# Recognizing a phosphohistidine phosphatase with a minibinder

The target is a phosphohistidine phosphatase from Gammaproteobacteria, an enzyme of the kind that removes phosphate from histidine side chains.

Target sequence: MKRLTLIRHAKSSWNYPELTDFERPLNGRGRRDAPAMALRIARALGMPDVWVSSPASRAITTARLFTEALAVPATDLLLNPDIYDADIEQLLDVLAPLPARAHRVWLFGHNPGLSELSQWLSPGAPTHLPTCAAVGFDLPIESWSALKPGIGRLVAHLYPKQASE

The site centers on a loop running from Ala74 to Asn80 of the target, followed by Pro81 and Asp82 in a helix. Phe22, Val50, Pro55, Pro97 and Pro99 lie around it, giving a surface that mixes nonpolar and polar groups.

Starting binder sequence: MRERLERFLRIYAEAEGLDEEVVEAVLEGRYDEEAIARELRKFSPLTRNYLARVLAEHGIRVELR

Predicted starting complex, target first:
Amino acid sequence: MKRLTLIRHAKSSWNYPELTDFERPLNGRGRRDAPAMALRIARALGMPDVWVSSPASRAITTARLFTEALAVPATDLLLNPDIYDADIEQLLDVLAPLPARAHRVWLFGHNPGLSELSQWLSPGAPTHLPTCAAVGFDLPIESWSALKPGIGRLVAHLYPKQASE
Amino acid sequence: MRERLERFLRIYAEAEGLDEEVVEAVLEGRYDEEAIARELRKFSPLTRNYLARVLAEHGIRVELR
């Protein structure tokens, strides 16, 4: 049994028009939400064996804030640029080479790819993920190359506005 | 294909210190398996195995020991 947690990057800023989309940073709310969400996601879904992220600024910064909040060294945060603007096939290609011993994986990425993969894994999954949202799936697989439509069971859906104000 | 592999390798060169000369050799098809393996061994076991598997998906097989 494996578990995949898909995490959309935290809220980003539009205050830097000189930066490319790839470079667009988190805003203040995103920087506050990420540590709080890291703790909630770890509590609900368990700590991951593997972290993999898009290298886009808003995604990798979210992932690094998560590692800081959970007191985990970021030295083994895997990067894959195919997560940026990914469709389902690209996301499957990102996951396929992960080691069979990786039982819990957190993937930091972007919509619509994460929403589409979520629905592909489990048709009852949310159709849209807010920023810094997480969806967790239990997967009856032994290899990350064995994902197929409908194989996932949604076990959690968390997002910042769920938390009390 | 080659563009996706290039983007992947350049991210690791920029962010994680993968040797740029090794990257260029791979992209030009002049790679030496032992040179690549030596470079990959500088990374943690998780990272080196992921890099090796991504390379294998692009037809570049490297044995790590």
């Amino acid at each position: 049994m494996k578990r995949l947690t898909l995490i959309r990057h935290a809220k980003s800023s539009w205050n830097y028009p000189e930066l490319t989309d790839f470079e667009r940073p988190l805003n203040g709310r995103g920087r506050r939400d990420a540590p709080a969400m890291a703790l909630r996601i770890a509590r609900a879904l368990g700590m991951p064996d593997v972290w993999v992220s898009s290298p886009a600024s808003r995604a990798i910064t979210t992932a690094r804030l998560f590692t800081e909040a959970l007191a985990v060294p970021a030295t083994d945060l895997l990067l894959n640029p195919d997560i940026y603007d990914a469709d389902i096939e690209q996301l499957l290609d990102v996951l396929a080479p992960l080691p069979a011993r990786a039982h819990r994986v957190w993937l930091f990425g972007h919509n619509p790819g994460l929403s589409e993969l979520s629905q592909w894994l489990s048709p009852g999954a949310p159709t849209h993920l807010p920023t810094c949202a997480a969806v967790g799936f239990d997967l009856p697989i032994e290899s990350w190359s064995a994902l197929k439509p409908g194989i996932g069971r949604l076990v959690a859906h968390l997002y910042p506005k769920q938390a009390s104000e | 294909m080659r563009e996706r592999l290039e983007r992947f390798l350049r991210i690791y060169a920029e962010a994680e210190g993968l040797d740029e000369e090794v990257v260029e050799a791979v992209l030009e098809g002049r790679y030496d398996e032992e040179a690549i393996a030596r470079e990959l061994r500088k990374f943690s076991p998780l990272t080196r195995n992921y890099l090796a598997r991504v390379l294998a998906e692009h037809g570049i097989r490297v044995e790590l020991r």

This helical, 65-residue minibinder has no reliably predicted placement on the target. All structures and binding effects described here are calculated, and none is measured. Each variant is built on and compared with the baseline, the best design up to that point.

## Helices 1 and 4 of the binder

R4K in helix 1, together with Y50F and R53K in helix 4, is expected to hurt. The substitutions are conservative, keeping both positive charges and the aromatic ring. Neither design docks in a dependable way, so contacts cannot explain the decline.

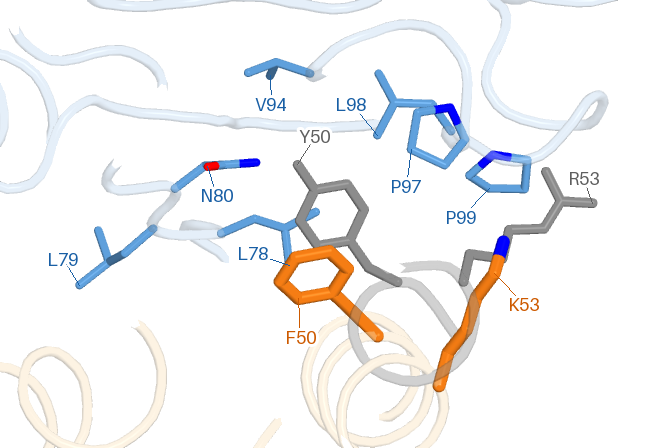
Y50F and R53K near target Leu78, Asn80 and Pro97, with old side chains gray, new ones orange and target residues blue. Here and below, any dashes link polar atoms that lie close in one sampled model; only those that persist from model to model count as bonds in the text.

With R4K and L46P, computed binding goes down. Binder position 46 directly follows Pro45 at the start of helix 4, and a second proline might constrain that turn, but the placement is too uncertain to test the idea.

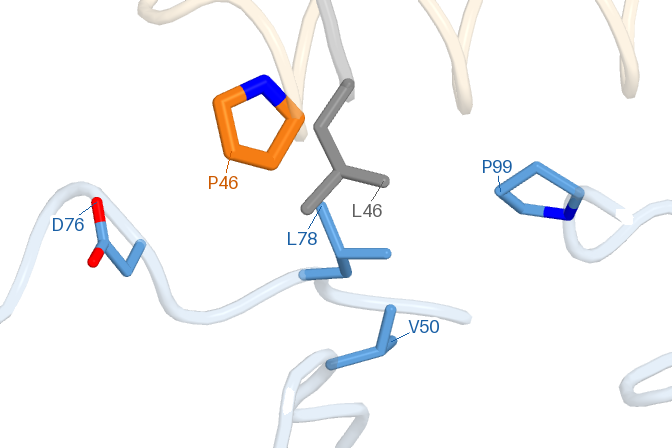
L46P with target Val50, Asp76, Leu78 and Pro99.

Y50I with R53W is predicted to destabilize the complex. Helix 4 becomes more hydrophobic, yet the binder still finds no defined position. Added nonpolar surface is evidently not enough here.

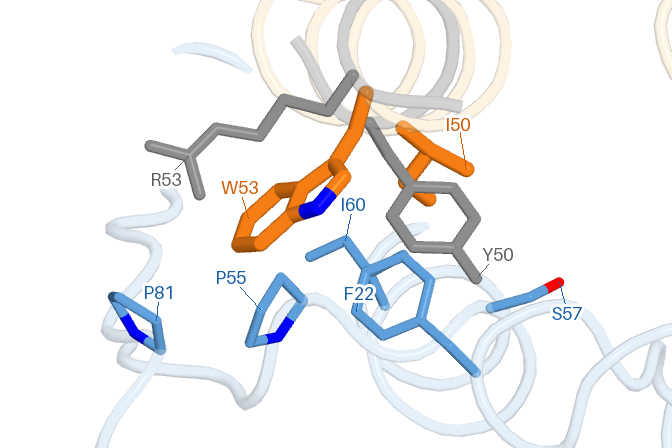
Y50I and R53W near target Phe22, Pro55 and Pro81, with the old binder laid onto the new pose.

## Helix 1 and the loop before helix 4

The pair A15V and S44Q is expected to help, and this variant becomes the baseline. The binder now adopts a defined pose. Its Val15, in helix 1, rests against target Leu79, while its Gln44, in the loop, lies against target Thr75 and hydrogen bonds to it. Valine offers more nonpolar surface than alanine, and glutamine reaches farther than serine. Either or both may settle the binder in place.

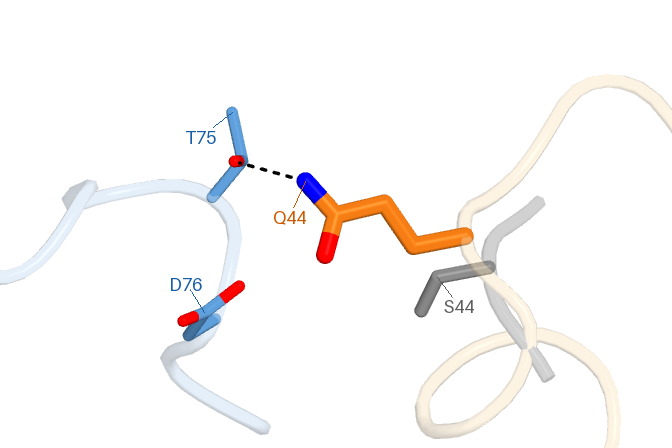
S44Q with target Thr75 and Asp76.

Combining R2S, E14R and L46R sends computed binding sharply down, and the pose becomes uncertain. Binder Arg2 and Glu14 have no lasting target contacts in the baseline, whereas Leu46 sits against target Val50 and Leu78. Placing a charge at that nonpolar contact is a plausible cause in this pose.

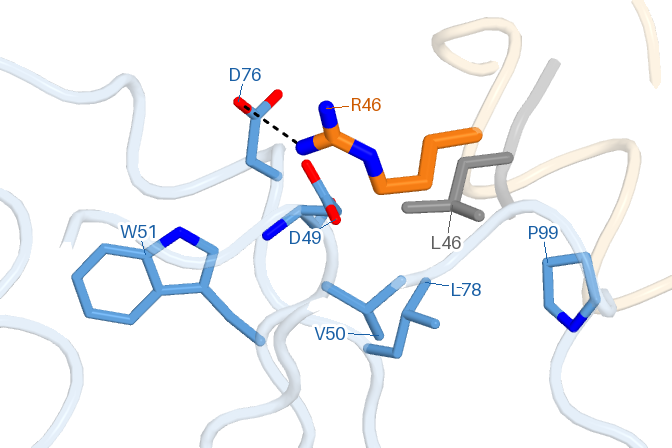
L46R with target Asp49, Val50, Trp51, Asp76 and Leu78.

E14R and L46R by themselves are also expected to hurt greatly, so R2S is not needed for the decline. The defined pose again disappears, and with it the fit of binder position 46 against target Val50 and Leu78. The effects of the two arginines remain unseparated.

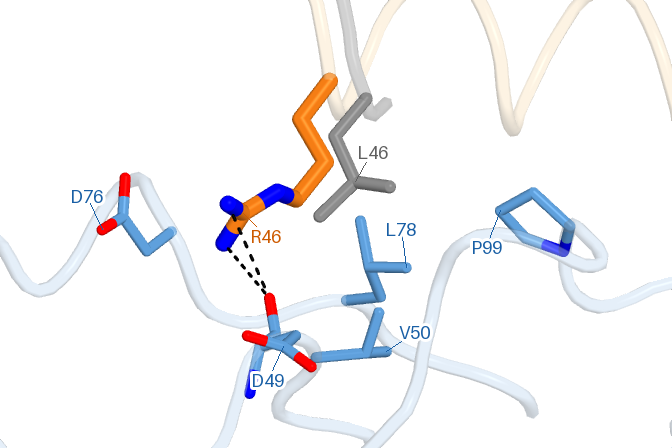
L46R with target Val50, Asp76, Leu78 and Pro99.

Q44G with L46R is predicted to destabilize the complex severely, leaving no dependable placement. Glycine removes the side chain that meets target Thr75 and loosens the binder's loop, while Leu46 is replaced close by. Neighboring supports are thus probably disturbed together.

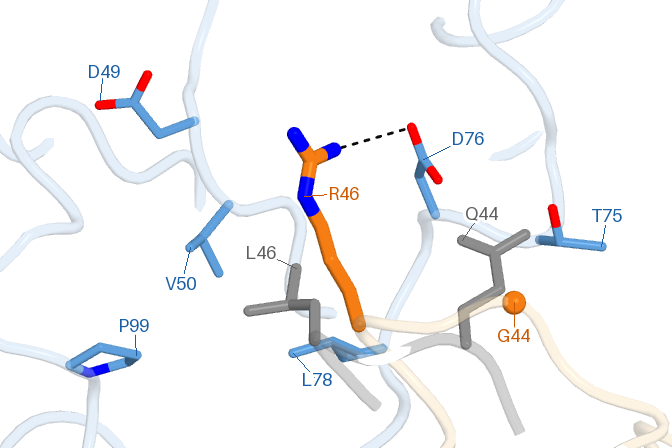
Q44G and L46R with target Val50, Thr75, Asp76 and Leu78.

## Around target Pro81, Asp82 and Pro97

Computed binding goes far down with F8Y, R53K and V54I, and the docking becomes unreliable. In the baseline, binder Phe8 lies against target Asn80 and Pro81. Binder Arg53 leans on target Pro97 and hydrogen bonds to its backbone, while Val54 only grazes it. The added hydroxyl may be hard to accommodate, or the shorter lysine may miss the backbone bond.

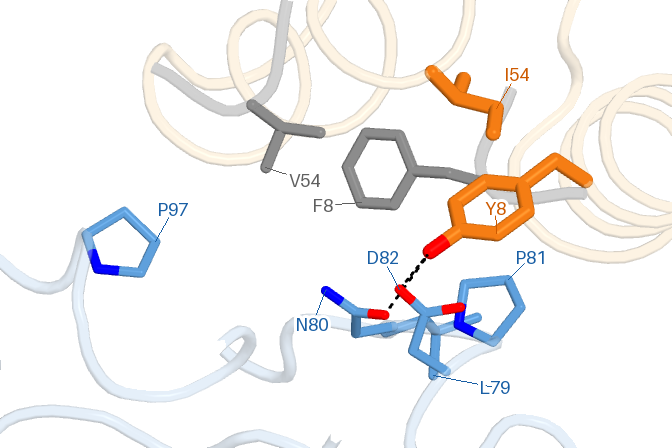
F8Y and V54I with target Asn80, Pro81, Asp82 and Pro97.

R4N, Y50V and R53W together are expected to hurt badly, and no clear pose survives. In the baseline, binder Arg4 forms salt bridges with target Asp82 and Asp93, which neutral asparagine cannot do. Binder Tyr50 contacts target Leu78, Pro97 and Leu98, and hydrogen bonds to Asn80 and the Val94 backbone. Valine lacks both its ring and its polar group, and tryptophan at 53 changes the group facing Pro97.

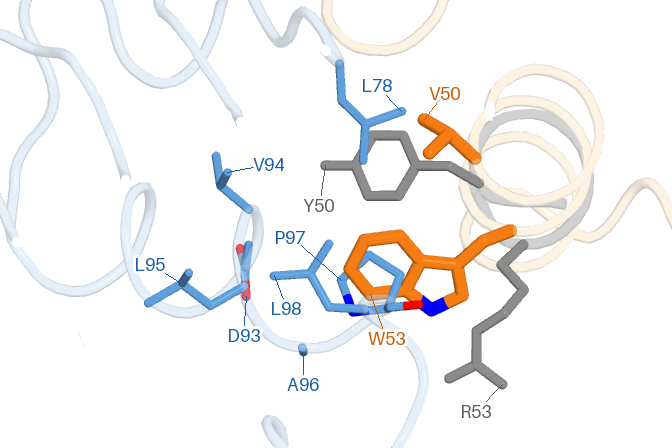
Y50V and R53W near target Leu78, Val94, Pro97 and Leu98, with the variant laid onto the earlier pose.

The set F8Y, Q44S and L46A is predicted to destabilize the complex, and the binder's position is again uncertain. Serine and alanine shorten the side chains that meet target Thr75, Val50 and Leu78, probably leaving gaps. The share of Tyr8, replacing the ring beside target Pro81, is unknown.

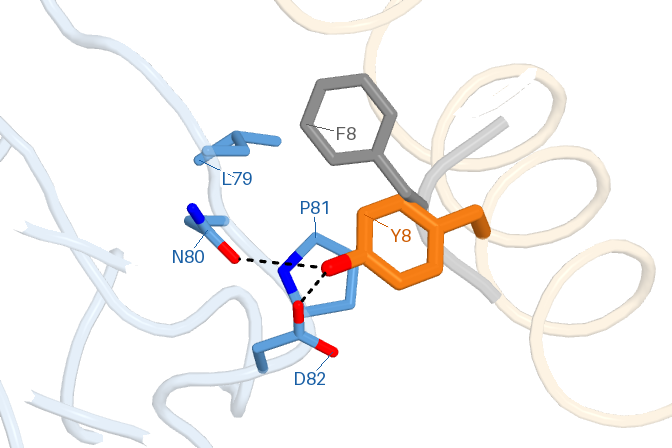
F8Y with target Leu79, Asn80, Pro81 and Asp82.

With F8L, I11N and Y12M, computed binding goes down steeply. In the baseline, binder Ile11 nestles against target Pro55, Leu79 and Pro81, while Tyr12 touches Leu79 and hydrogen bonds to its backbone. The variant removes the rings at 8 and 12, loses the tyrosine hydroxyl and puts an amide against a nonpolar patch. Any of these could explain why it no longer docks reliably.

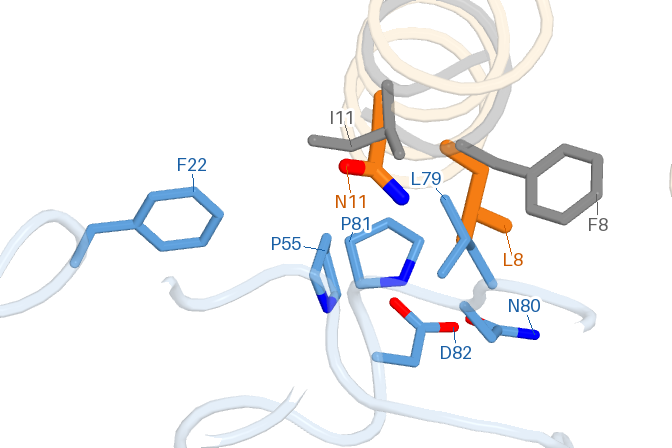
F8L and I11N near target Pro55, Leu79 and Pro81, with the variant laid onto the earlier pose.

R7Y plus Q44Y is expected to hurt substantially, and the pose is lost. Binder Arg7 lies along target Pro81 in the baseline and pairs with Asp82. Tyrosine could cover a proline but cannot supply the charge, and at 44 its ring may suit target Thr75 less well than a flexible amide.

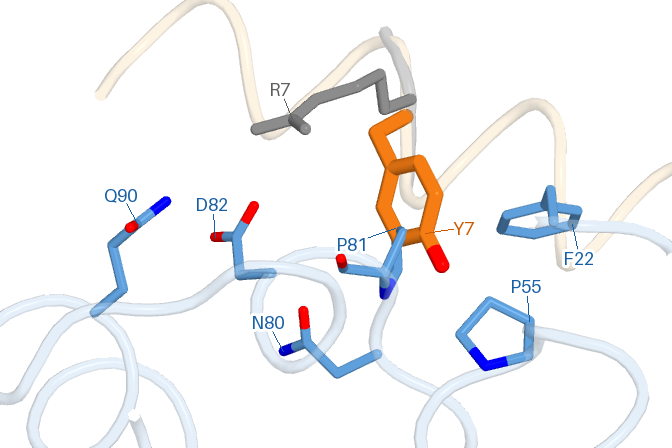
R7Y near target Pro81 and Asp82, with the variant laid onto the earlier pose.

R4Y and R7Y are predicted to destabilize the complex greatly, with no settled placement. Both arginines of this binder face pair with target Asp82 in the baseline, and Arg4 also reaches Asp93. Their joint replacement suggests that this acidic patch needs positive partners.

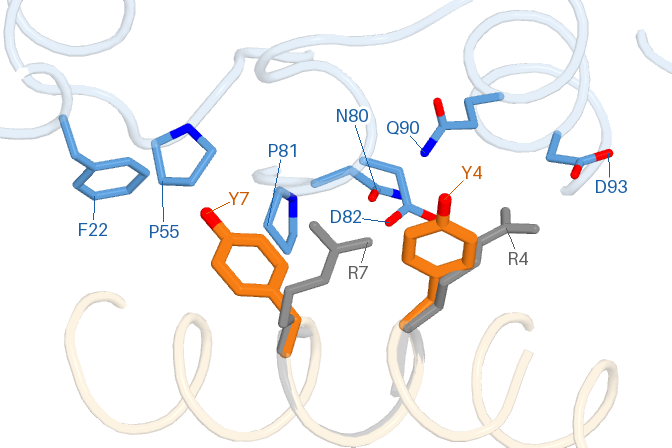
R4Y and R7Y near target Asp82 and Asp93, with the variant laid onto the earlier pose.

## The flanks of the target's Leu78–Pro81 stretch

F8H, E14R and Y50H send computed binding sharply up, making this the new baseline. The pose shifts. Binder His8 keeps the contact with target Pro81, gives up Asn80 and gains a hydrogen bond to Asp82, as suits a flat, polar ring. Binder Arg14, at a previously idle position, lies against target Phe22 and forms a salt bridge with Glu23. Binder His50 retains Leu78 but drops the tyrosine's other contacts.

Elsewhere, binder Ile11 trades target Leu79 for Phe22, and Arg4 loses its bridge to Asp93 and its close fit against Asp82. Binder Glu16 pairs with target Arg64, and Gln44 bonds to the Asp76 backbone. The gain may reflect this reseating as a whole. E14R also occurs in earlier losing variants, so it guarantees nothing by itself.

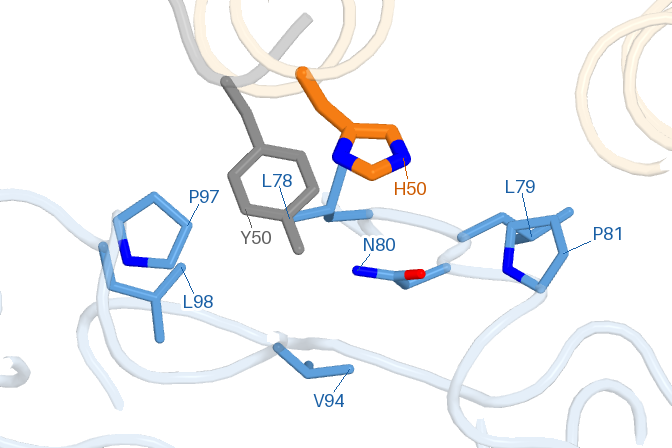
Y50H with target Leu78, Asn80, Val94, Pro97 and Leu98.

## The start of helix 4 and target Asp76

F43L with L46R is predicted to stabilize the complex, and both are carried forward. Binder position 43 has no persistent target contact as either residue. Leu46 touches target Val50 and Pro99 in the baseline, whereas Arg46 lies against Val50, Asp76 and Leu78 and makes a backbone hydrogen bond with Asp76. Arginine's long stem can cover nonpolar groups, and its charge may suit the acidic surroundings, although no salt bridge appears.

Binder Gln44 moves its backbone bond from target Asp76 to Thr75 and rests on Asp76. Binder Val15 moves from Leu79 to Phe22, and the Glu16 bridge is lost. Since L46R accompanies large losses on the previous baseline, its value probably depends on the shifted pose or on the accompanying substitutions.

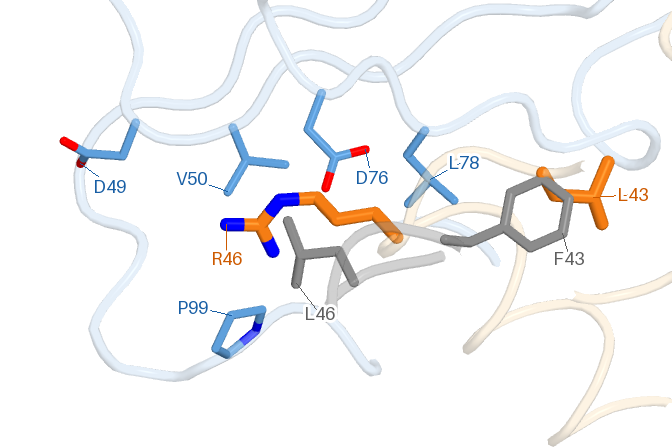
F43L and L46R with target Val50, Asp76, Leu78 and Pro99.

## Helix 2 of the binder

A25R and V26I leave computed binding essentially unchanged, and the baseline stays. Neither binder position engages the target before or after, which fits the neutral result. Binder Arg53 picks up a contact with target Pro97, without evident benefit.

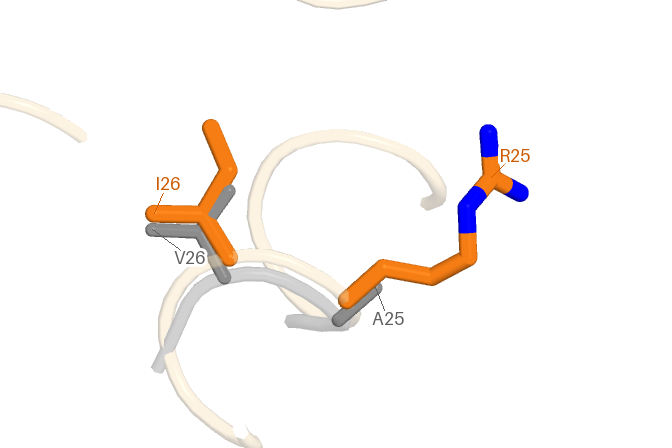
A25R and V26I, with no target residue close enough to be drawn.

## What the target asks of a binder

The best design carries F8H, E14R, A15V, F43L, S44Q, L46R and Y50H. It has a confidently modelled interface and is predicted to bind far better than the start.

Final binder sequence: MRERLERHLRIYARVEGLDEEVVEAVLEGRYDEEAIARELRKLQPRTRNHLARVLAEHGIRVELR

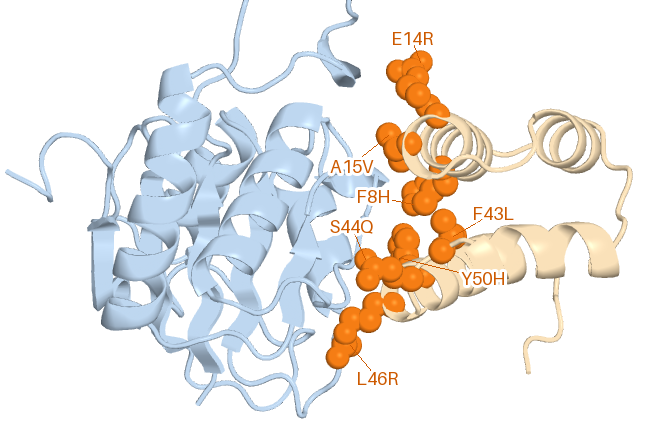
The final complex, with the target pale blue, the binder pale orange and side chains that differ from the start as orange spheres.

Along the binder's helix 1, the predictions favor arginines at 4 and 7 to pair with target Asp82, and a small polar ring, histidine, at 8 against Pro81. They favor nonpolar Ile11 against Phe22, Pro55 and Pro81, with Val15 and the long side chain of Arg14 also covering Phe22. Binder Tyr12 supplies a ring against target Leu79 and Pro81, and a hydrogen bond to the Leu79 backbone.

Around helix 4, they favor polar groups that meet the target loop's backbone: binder Gln44 at Thr75 and Leu77, and Thr47 at Leu77 and Leu79. In this pose, binder Arg46 spans target Val50, Asp76 and Leu78, while His50 contacts Leu78 and hydrogen bonds to Asn80.

The predictions discourage removing the charges at binder positions 4 and 7, making 11 polar, shrinking 44 or 46, or putting a purely nonpolar residue at 50. Every variant combines substitutions, so these preferences are inferences, and positions 14 and 46 show how much they can depend on the rest of the design.